Interviewer: The target is a peptidyl-prolyl cis-trans isomerase: MSQARSGNTVRIHYTGRLADGTVFDSSDGKAPLEFTLGESQVIPGFEEAVTGMEPGQESTVTIPSDRAYGAHKSELVFDVPRAQFPEDLDPQVGQQLQMTNGDQTAVVTVAEVQDGSVKLDANHPLAGKDLTFDIALVEVS

The starting binder is a nanobody: QLQLVESGGGLVQAGGSMRLSCAASRNFFFRSMGWHRQAPGKQRELVAKIEDALHDYADSVKGRFTISRDNTKNTVYLQMNSLKVEDTAVYYCAAESLLGRYQYWGQGTQVTVSS

The predicted pose of the binder on its target:
């Protein structure tokens, strides 16, 4: 009766890493993450990795992007002429900018800065990235 | 031990401007980053927050304060213009983690607006 199954509520400790070792999220120093398996409360690959674990068990799993935050979509990458930026704004690669179109507001990331244009990326920051989780199952109920 | 570290507070005359910065000690992907403030004798209140694609501001600062975020430095900024004596408070950086929704708070930085 100890294995985590669909319908169970689980409590876990985790650390999420990218391929380059960058930690993108962690329960370190915090209460365990709690969720119910089978209710799509976390990304699908994460649920699959926890299903079948027993309390006290530890696991490391790498979840490919199509089972995480999805593929990076090229149609969400677009160029904006430098002239459309405020003169006092100096965009830098990796910077997030707020873009407003009527009542819609979106956050985009500067992907590239060129002489006459800036390439912006409206994808989720983890789109296209494989995610590695170190998981420790604390409790099943 | 993720920590949020504020900088940029201090004394400014009414009508002036000030920029606060807050950087995370590690490179996390936060769901949200933002600023709260607490004036003497008052409860801590949200000032400005970036969460996913949405910006949220307290009514009392709309049009005067601007929040922005730099993911490469995991840093959030608060540009405060047209400051009023009523803006005097300790300003706290706050962030919320992506999956666990864990809350992180900075130590606070004093902003004092003199008339």
């Amino acid at each position: 009766m100890s294995q985590a199954r669909s319908g169970n509520t689980v409590r876990i400790h985790y650390t999420g890493r990218l391929a380059d070792g960058t930690v993108f999220d962690s329960s370190d120093g915090k209460a365990p993450l709690e969720f119910t398996l089978g209710e799509s409360q976390v990304i699908p690959g994460f649920e699959e990795a926890v299903t079948g674990m027993e309390p006290g068990q530890e696991s490391t799993v790498t979840i490919p992007s199509d089972r995480a935050y999805g593929a990076h979509k090229s149609e969400l990458v677009f160029d904006v002429p430098r002239a459309q930026f405020p003169e006092d704004l100096d965009p830098q690669v990796g910077q997030q900018l707020q873009m407003t179109n009527g009542d819609q507001t979106a956050v985009v990331t500067v992907a590239e800065v060129q002489d006459g244009s800036v390439k912006l990326d409206a994808n989720h920051p983890l789109a296209g990235k494989d995610l590695t989780f170190d998981i420790a199952l604390v409790e099943v109920s | 031990q993720l920590q949020l570290v504020e900088s940029g507070g201090g004394l400014v005359q009414a009508g002036g401007s000030m920029r606060l910065s807050c950087a995370a000690s590690r490179n996390f992907f936060f769901r949200s980053m933002g600023w709260h403030r607490q004036a003497p004798g008052k409860q801590r209140e949200l000032v400005a927050k970036i969460e996913d694609a949405l910006h949220d501001y307290a009514d009392s600062v709309k049009g005067r304060f601007t929040i922005s975020r730099d993911n490469t430095k995991n840093t959030v900024y608060l540009q405060m213009n047209s400051l009023k004596v009523e803006d005097t408070a300790v300003y706290y950086c706050a962030a919320e983690s992506l999956l666990g929704r864990y809350q992180y708070w900075g130590q606070g930085t004093q902003v004092t607006v003199s008339s």

Where do they meet?

Designer: All structures and binding effects here are computed, not measured. Numbering runs sequentially along each chain, without an antibody scheme. The binder's CDR3 loop sits among target Tyr14, Asp25, Lys30 and Phe133, and CDR1 lies along target Thr22 to Ser26. CDR2 and the nearby framework meet a target strand carrying Gln96 and Gln98. Each step is compared with the reference, the best design so far.

Interviewer: Evaluate the effect of Tyr104Asp on the binder's predicted affinity.

Designer: Tyr104, in CDR3, rests against target Lys30. Predicted affinity decreases, so the start remains the reference. The variant cannot be placed reliably, but a negative charge near that lysine seems a poor substitute for the ring.

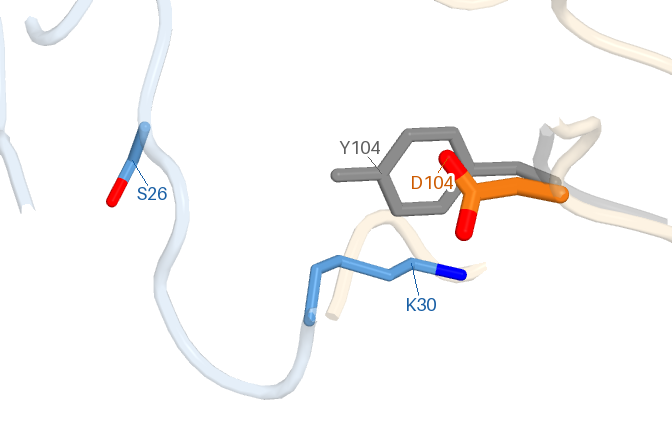
Tyr104Asp is overlaid on the reference pose, with the old side chain gray, the new one orange, and target Ser26 and Lys30 blue. The close-ups each come from a single predicted structure, whose polar contacts are dashed; the discussion ignores those that don't recur across predictions.

Interviewer: Is the His55Ile variant expected to bind more weakly than the reference, or more strongly?

Designer: His55, in CDR2, touches and hydrogen-bonds to target Gln98. The prediction is stronger binding, and this becomes the reference. Ile55 contacts target Gln98, Thr105 and Val107, while binder Ala53 gains a backbone hydrogen bond with Val107. A nonpolar side chain probably fits this strand surface better.

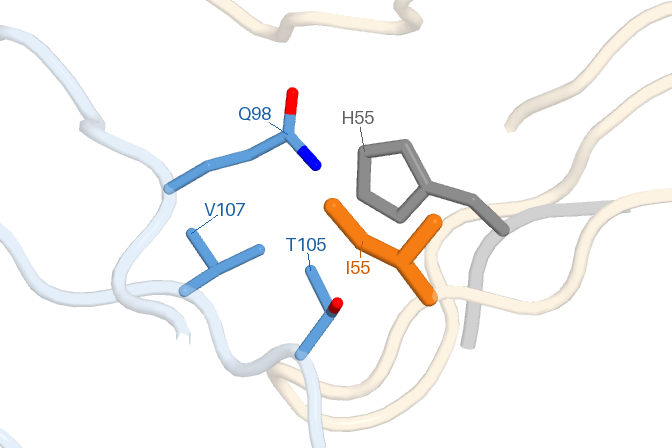
His55Ile is shown with target Gln98, Thr105 and Val107.

Interviewer: How would you describe the impact of Leu54Asp with Gln103Pro?

Designer: Leu54, in CDR2, grazes target Thr105, and Gln103, in CDR3, bonds through its backbone to target Lys30. The predicted impact is positive, and both mutations carry forward. Asp54 only brushes target Val107, Pro103 keeps the backbone bond, and binder Thr72 leaves target Gly94. These contacts don't explain the gain. Proline may stiffen the loop, but neither mutation can be credited alone.

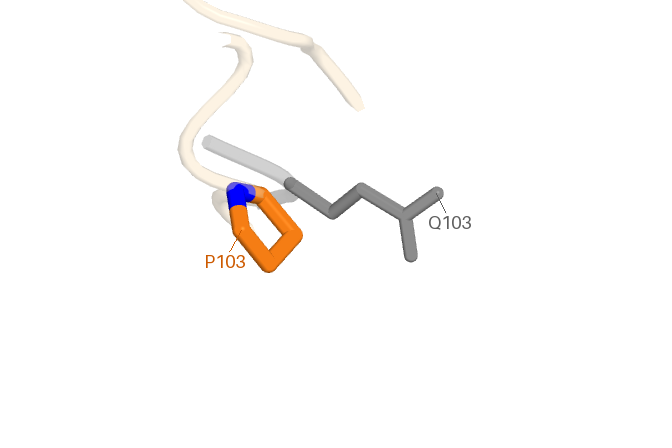
Gln103Pro is shown with no target residue near enough to draw.

Interviewer: What does Tyr102Thr do to computed affinity?

Designer: Tyr102, in CDR3, lies against target Tyr14, Ser27, Lys30 and Ala31, and hydrogen-bonds to the backbone of Ala31 and Leu33. Modelled affinity falls sharply, so tyrosine stays. Thr102 bonds only to target Lys30, which loses its bond to binder Pro103. Threonine is probably too short to replace the ring and its distant hydroxyl.

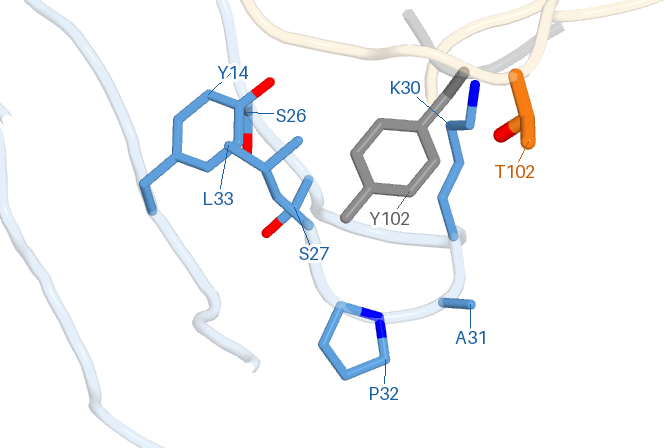
Tyr102Thr is shown with target Tyr14, Ser27, Lys30, Ala31 and Leu33.

Interviewer: Is Ser97Asp with Gly100Asp predicted to weaken binding or strengthen it?

Designer: Both are in CDR3. Ser97 lightly touches target Tyr14 and Asp25, and the Gly100 backbone bonds to that tyrosine. Binding is expected to be far weaker, and the reference stands. No dependable pose emerges. Two new carboxylates near target Asp25 may be repelled, though their effects can't be separated.

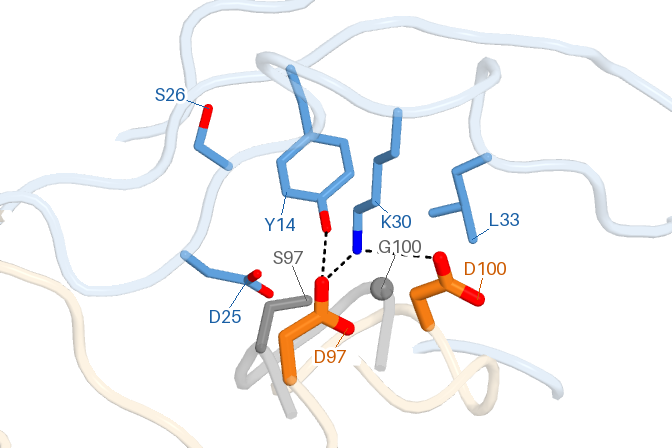
Ser97Asp and Gly100Asp are shown with target Tyr14, Asp25 and Lys30.

Interviewer: What is the impact of Leu98Arg with Tyr102Met?

Designer: Leu98, in CDR3, contacts target Phe24 and Tyr69, while Tyr102 has its ring contacts and two bonds to the target backbone. The computed impact is strongly negative, and neither is kept. Arg98 reaches target Phe24, Asp25 and Leu126. Met102 touches target Ser27, Lys30 and Leu33 but makes neither hydrogen bond. Losing tyrosine could account for the drop, although arginine may contribute.

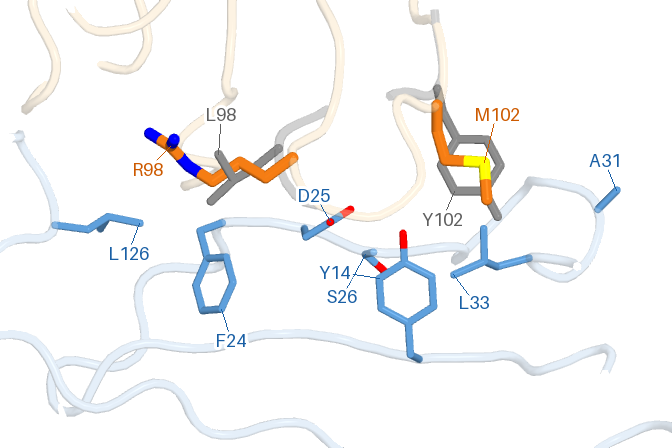
Leu98Arg and Tyr102Met are shown with target Tyr14, Phe24, Asp25, Leu33 and Leu126.

Interviewer: Evaluate Gly100Ile on its own.

Designer: Gly100 offers a backbone hydrogen bond to target Tyr14. Predicted affinity decreases greatly, so glycine stays. There is no trustworthy pose to explain why. A side chain that branches next to the backbone may distort this part of the loop.

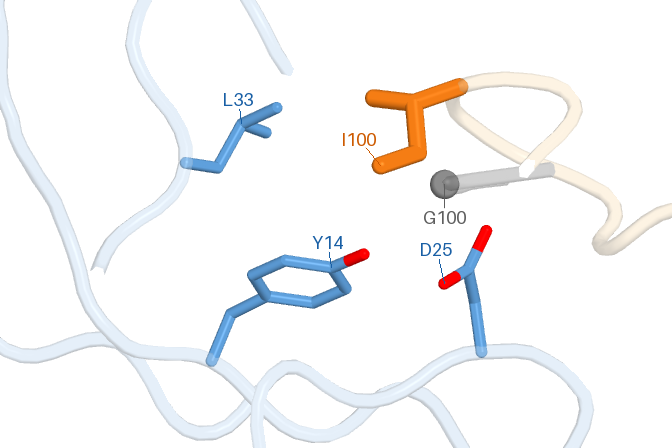
Gly100Ile is shown with target Tyr14, Asp25 and Leu33.

Interviewer: Is Ser97Ile with Tyr102His modelled as a weaker binder or a stronger one?

Designer: Ser97 skims target Tyr14 and Asp25, and Tyr102 bridges target Tyr14 and the loop around Lys30. Much weaker, the prediction says, so both are dropped. The binding geometry is uncertain. Histidine lacks tyrosine's reach and isoleucine may crowd the serine's place, so either could be responsible.

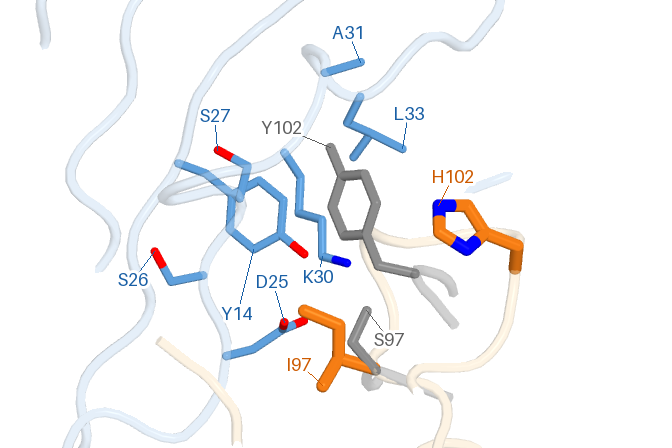
Ser97Ile and Tyr102His are overlaid on the reference pose near target Tyr14, Asp25, Lys30 and Ala31.

Interviewer: How would you describe the impact of Ser97Lys alone?

Designer: It replaces the same slight contacts with target Tyr14 and Asp25. The modelled impact is very negative, and serine stays. Lysine might seem a partner for that aspartate, yet it yields no reliable pose. Acidic, nonpolar and basic replacements all appear in poor variants, which suggests a size limit, though only lysine is tested alone.

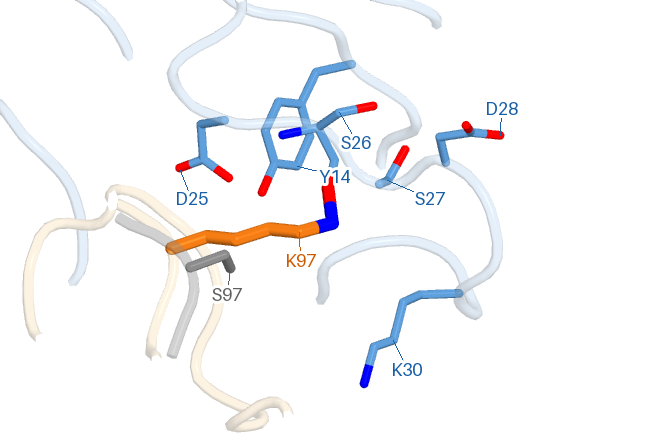
Ser97Lys is shown with target Tyr14, Asp25, Asp28 and Lys30.

Interviewer: How does predicted affinity respond to Leu98His with Gly100Phe?

Designer: Leu98 leans on target Phe24 and Tyr69, and Gly100 bonds to target Tyr14. Computed affinity decreases, leaving the reference unchanged. His98 meets target Phe24 and Leu126 but not Tyr69. Phe100 nestles against target Tyr14, Leu33, Val42 and Phe46, while binder Leu99 loses the first two. A ring can apparently fit at position 100, perhaps at its neighbour's expense, but neither mutation is isolated.

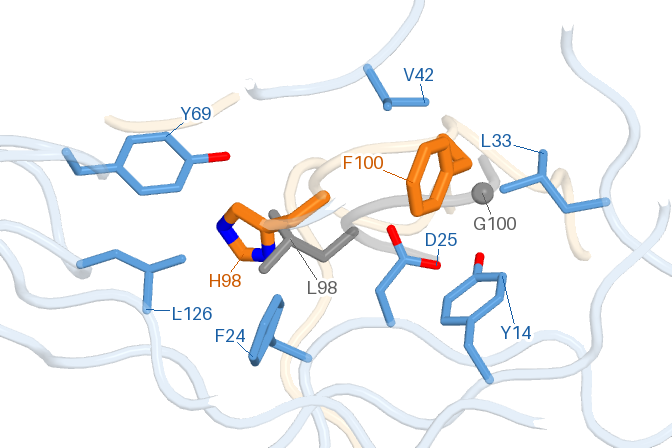
Leu98His and Gly100Phe are shown with target Tyr14, Phe24, Leu33, Val42 and Tyr69.

Interviewer: Is the Leu99Tyr variant predicted to bind less tightly, or more?

Designer: Leu99, in CDR3, occupies a pocket of target Tyr14, Leu33, Val42, Phe46 and Phe133, with its backbone bonded to Asp25. The variant is predicted to bind far less tightly, so leucine stays. Tyr99 keeps most of those contacts and even bonds to the backbone of target Ile43. However, binder positions 99, 100 and 102 all lose contacts with target Tyr14. The larger ring probably shifts the loop at a cost that the new bond cannot repay.

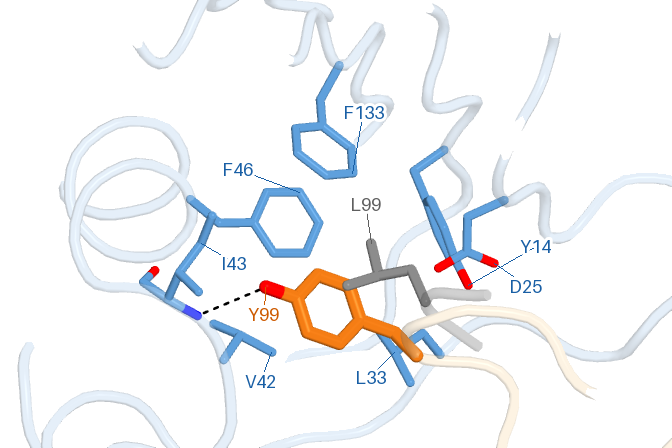
Leu99Tyr is shown with target Tyr14, Val42, Ile43, Phe46 and Phe133.

Interviewer: What impact does Leu98Tyr have?

Designer: Leu98 touches target Phe24 and Tyr69. The predicted impact is positive, making this the reference. Tyr98 keeps both contacts and adds target Asp25, His124 and Leu126, so a broad ring probably fills this partly aromatic patch better. Binder Asp52 also meets target His124, and binder Ser97 bonds to target Asp25. Those two gains occur in the previous two variants as well, so they are unlikely to explain the improvement alone.

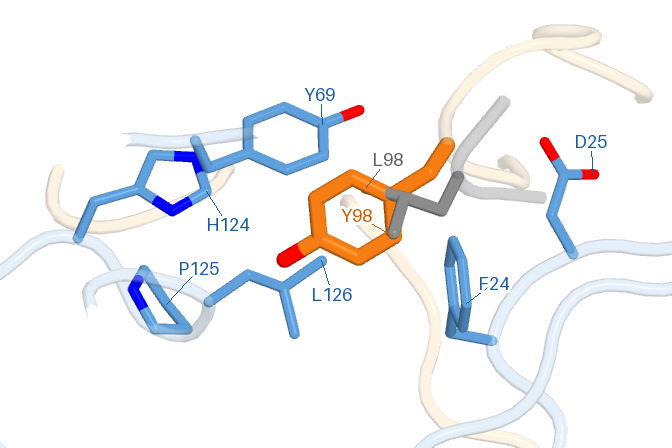
Leu98Tyr is shown with target Phe24, Asp25, Tyr69, His124 and Leu126.

Interviewer: Evaluate Phe28Ile together with Pro103Thr.

Designer: Phe28, in CDR1, covers target Val23, Phe24 and Asp25, and the Pro103 backbone bonds to target Lys30. Expected affinity decreases, and neither carries forward. Both new residues keep the same partners, and small shifts elsewhere offer no clear explanation. A smaller surface at 28 or a looser loop at 103 could matter.

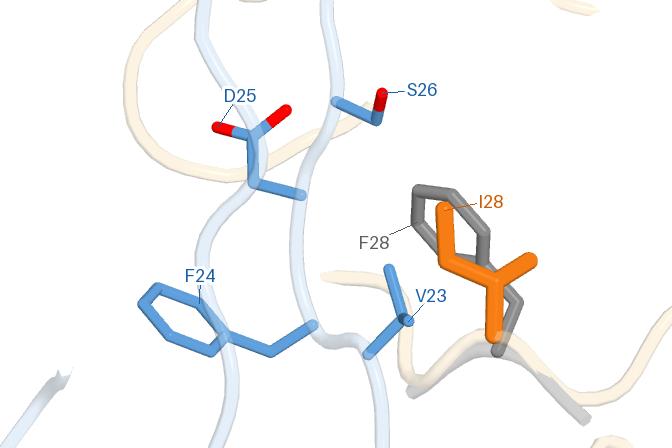
Phe28Ile is shown with target Val23, Phe24, Asp25 and Ser26.

Interviewer: Is Ile55Leu expected to be weaker than the reference, or stronger?

Designer: Ile55 sits against target Gln98, Thr105 and Val107. Probably neither, as predicted binding is roughly equal, and isoleucine stays. Leu55 keeps target Gln98 and Val107 without Thr105, suggesting that nonpolar character matters more here than exact branching.

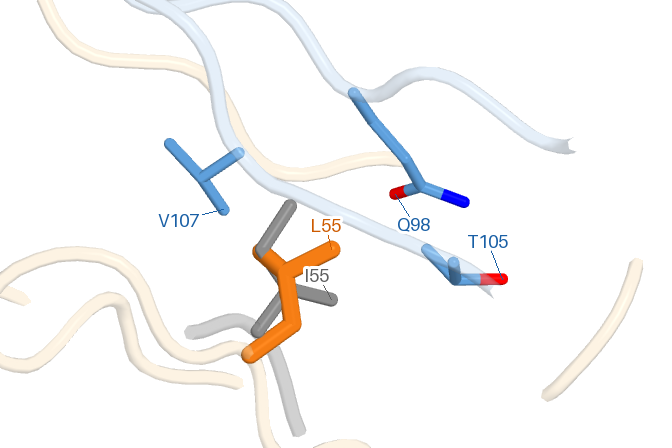
Ile55Leu is shown with target Gln98, Thr105 and Val107.

Interviewer: How would you describe the impact of Leu99Thr?

Designer: In the current reference, Leu99 contacts target Ile43, Phe46 and Phe133, and its backbone bonds to Asp25. The modelled impact is negligible, so leucine remains. Thr99 touches target Tyr14, Val42 and Phe46 and adds a side-chain bond to Asp25, while binder Ser97 and Gly100 lose their bonds to that aspartate. The gains and losses may cancel, and the pocket seems to accept a smaller residue more readily than a larger one.

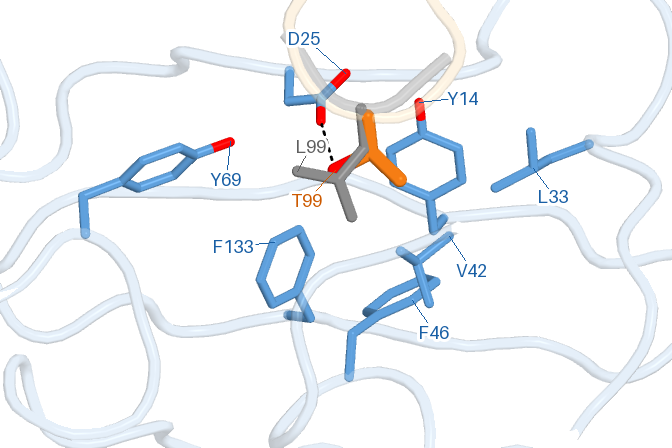
Leu99Thr is shown with target Tyr14, Asp25, Val42 and Phe46.

Interviewer: What is the effect of Asp54Thr on modelled affinity?

Designer: Asp54 only grazes target Val107. No discernible effect is predicted, and aspartate stays. Thr54 makes the same marginal contact, so this side chain probably contributes little.

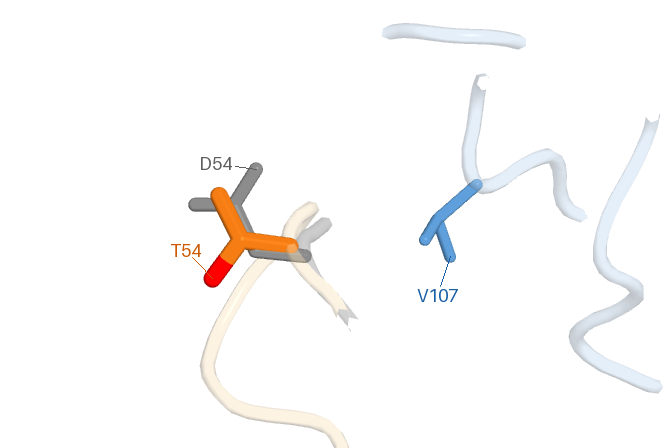
Asp54Thr is shown with target Val107.

Interviewer: Which design comes out best overall?

Designer: The one carrying Leu54Asp, His55Ile, Leu98Tyr and Gln103Pro, which is predicted to bind far better than the start: QLQLVESGGGLVQAGGSMRLSCAASRNFFFRSMGWHRQAPGKQRELVAKIEDADIDYADSVKGRFTISRDNTKNTVYLQMNSLKVEDTAVYYCAAESYLGRYPYWGQGTQVTVSS

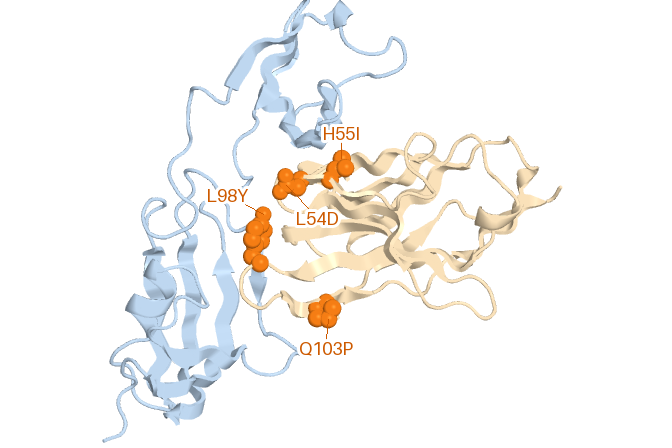
The whole complex shows the target in pale blue and the binder in pale orange, with side chains that differ from the start as orange spheres.

Interviewer: What does this target want from a binder?

Designer: The predictions favor two tyrosines in CDR3: Tyr98 against target Phe24, Tyr69 and Leu126, and Tyr102 reaching the backbone of target Ala31 and Leu33. Around them, they favor a small Ser97, a flexible Gly100, leucine or threonine at 99, and Tyr104 beside target Lys30. In CDR2, they favor isoleucine or leucine at 55 against target Val107, while 54 is tolerant. Binder Phe28 and Pro103 look worth keeping, although that evidence comes from paired mutations.

They argue against replacing binder Tyr102, and against lysine at 97, tyrosine at 99, isoleucine at 100 or aspartate at 104. Added bulk appears useful at 98, but risky at the positions on either side.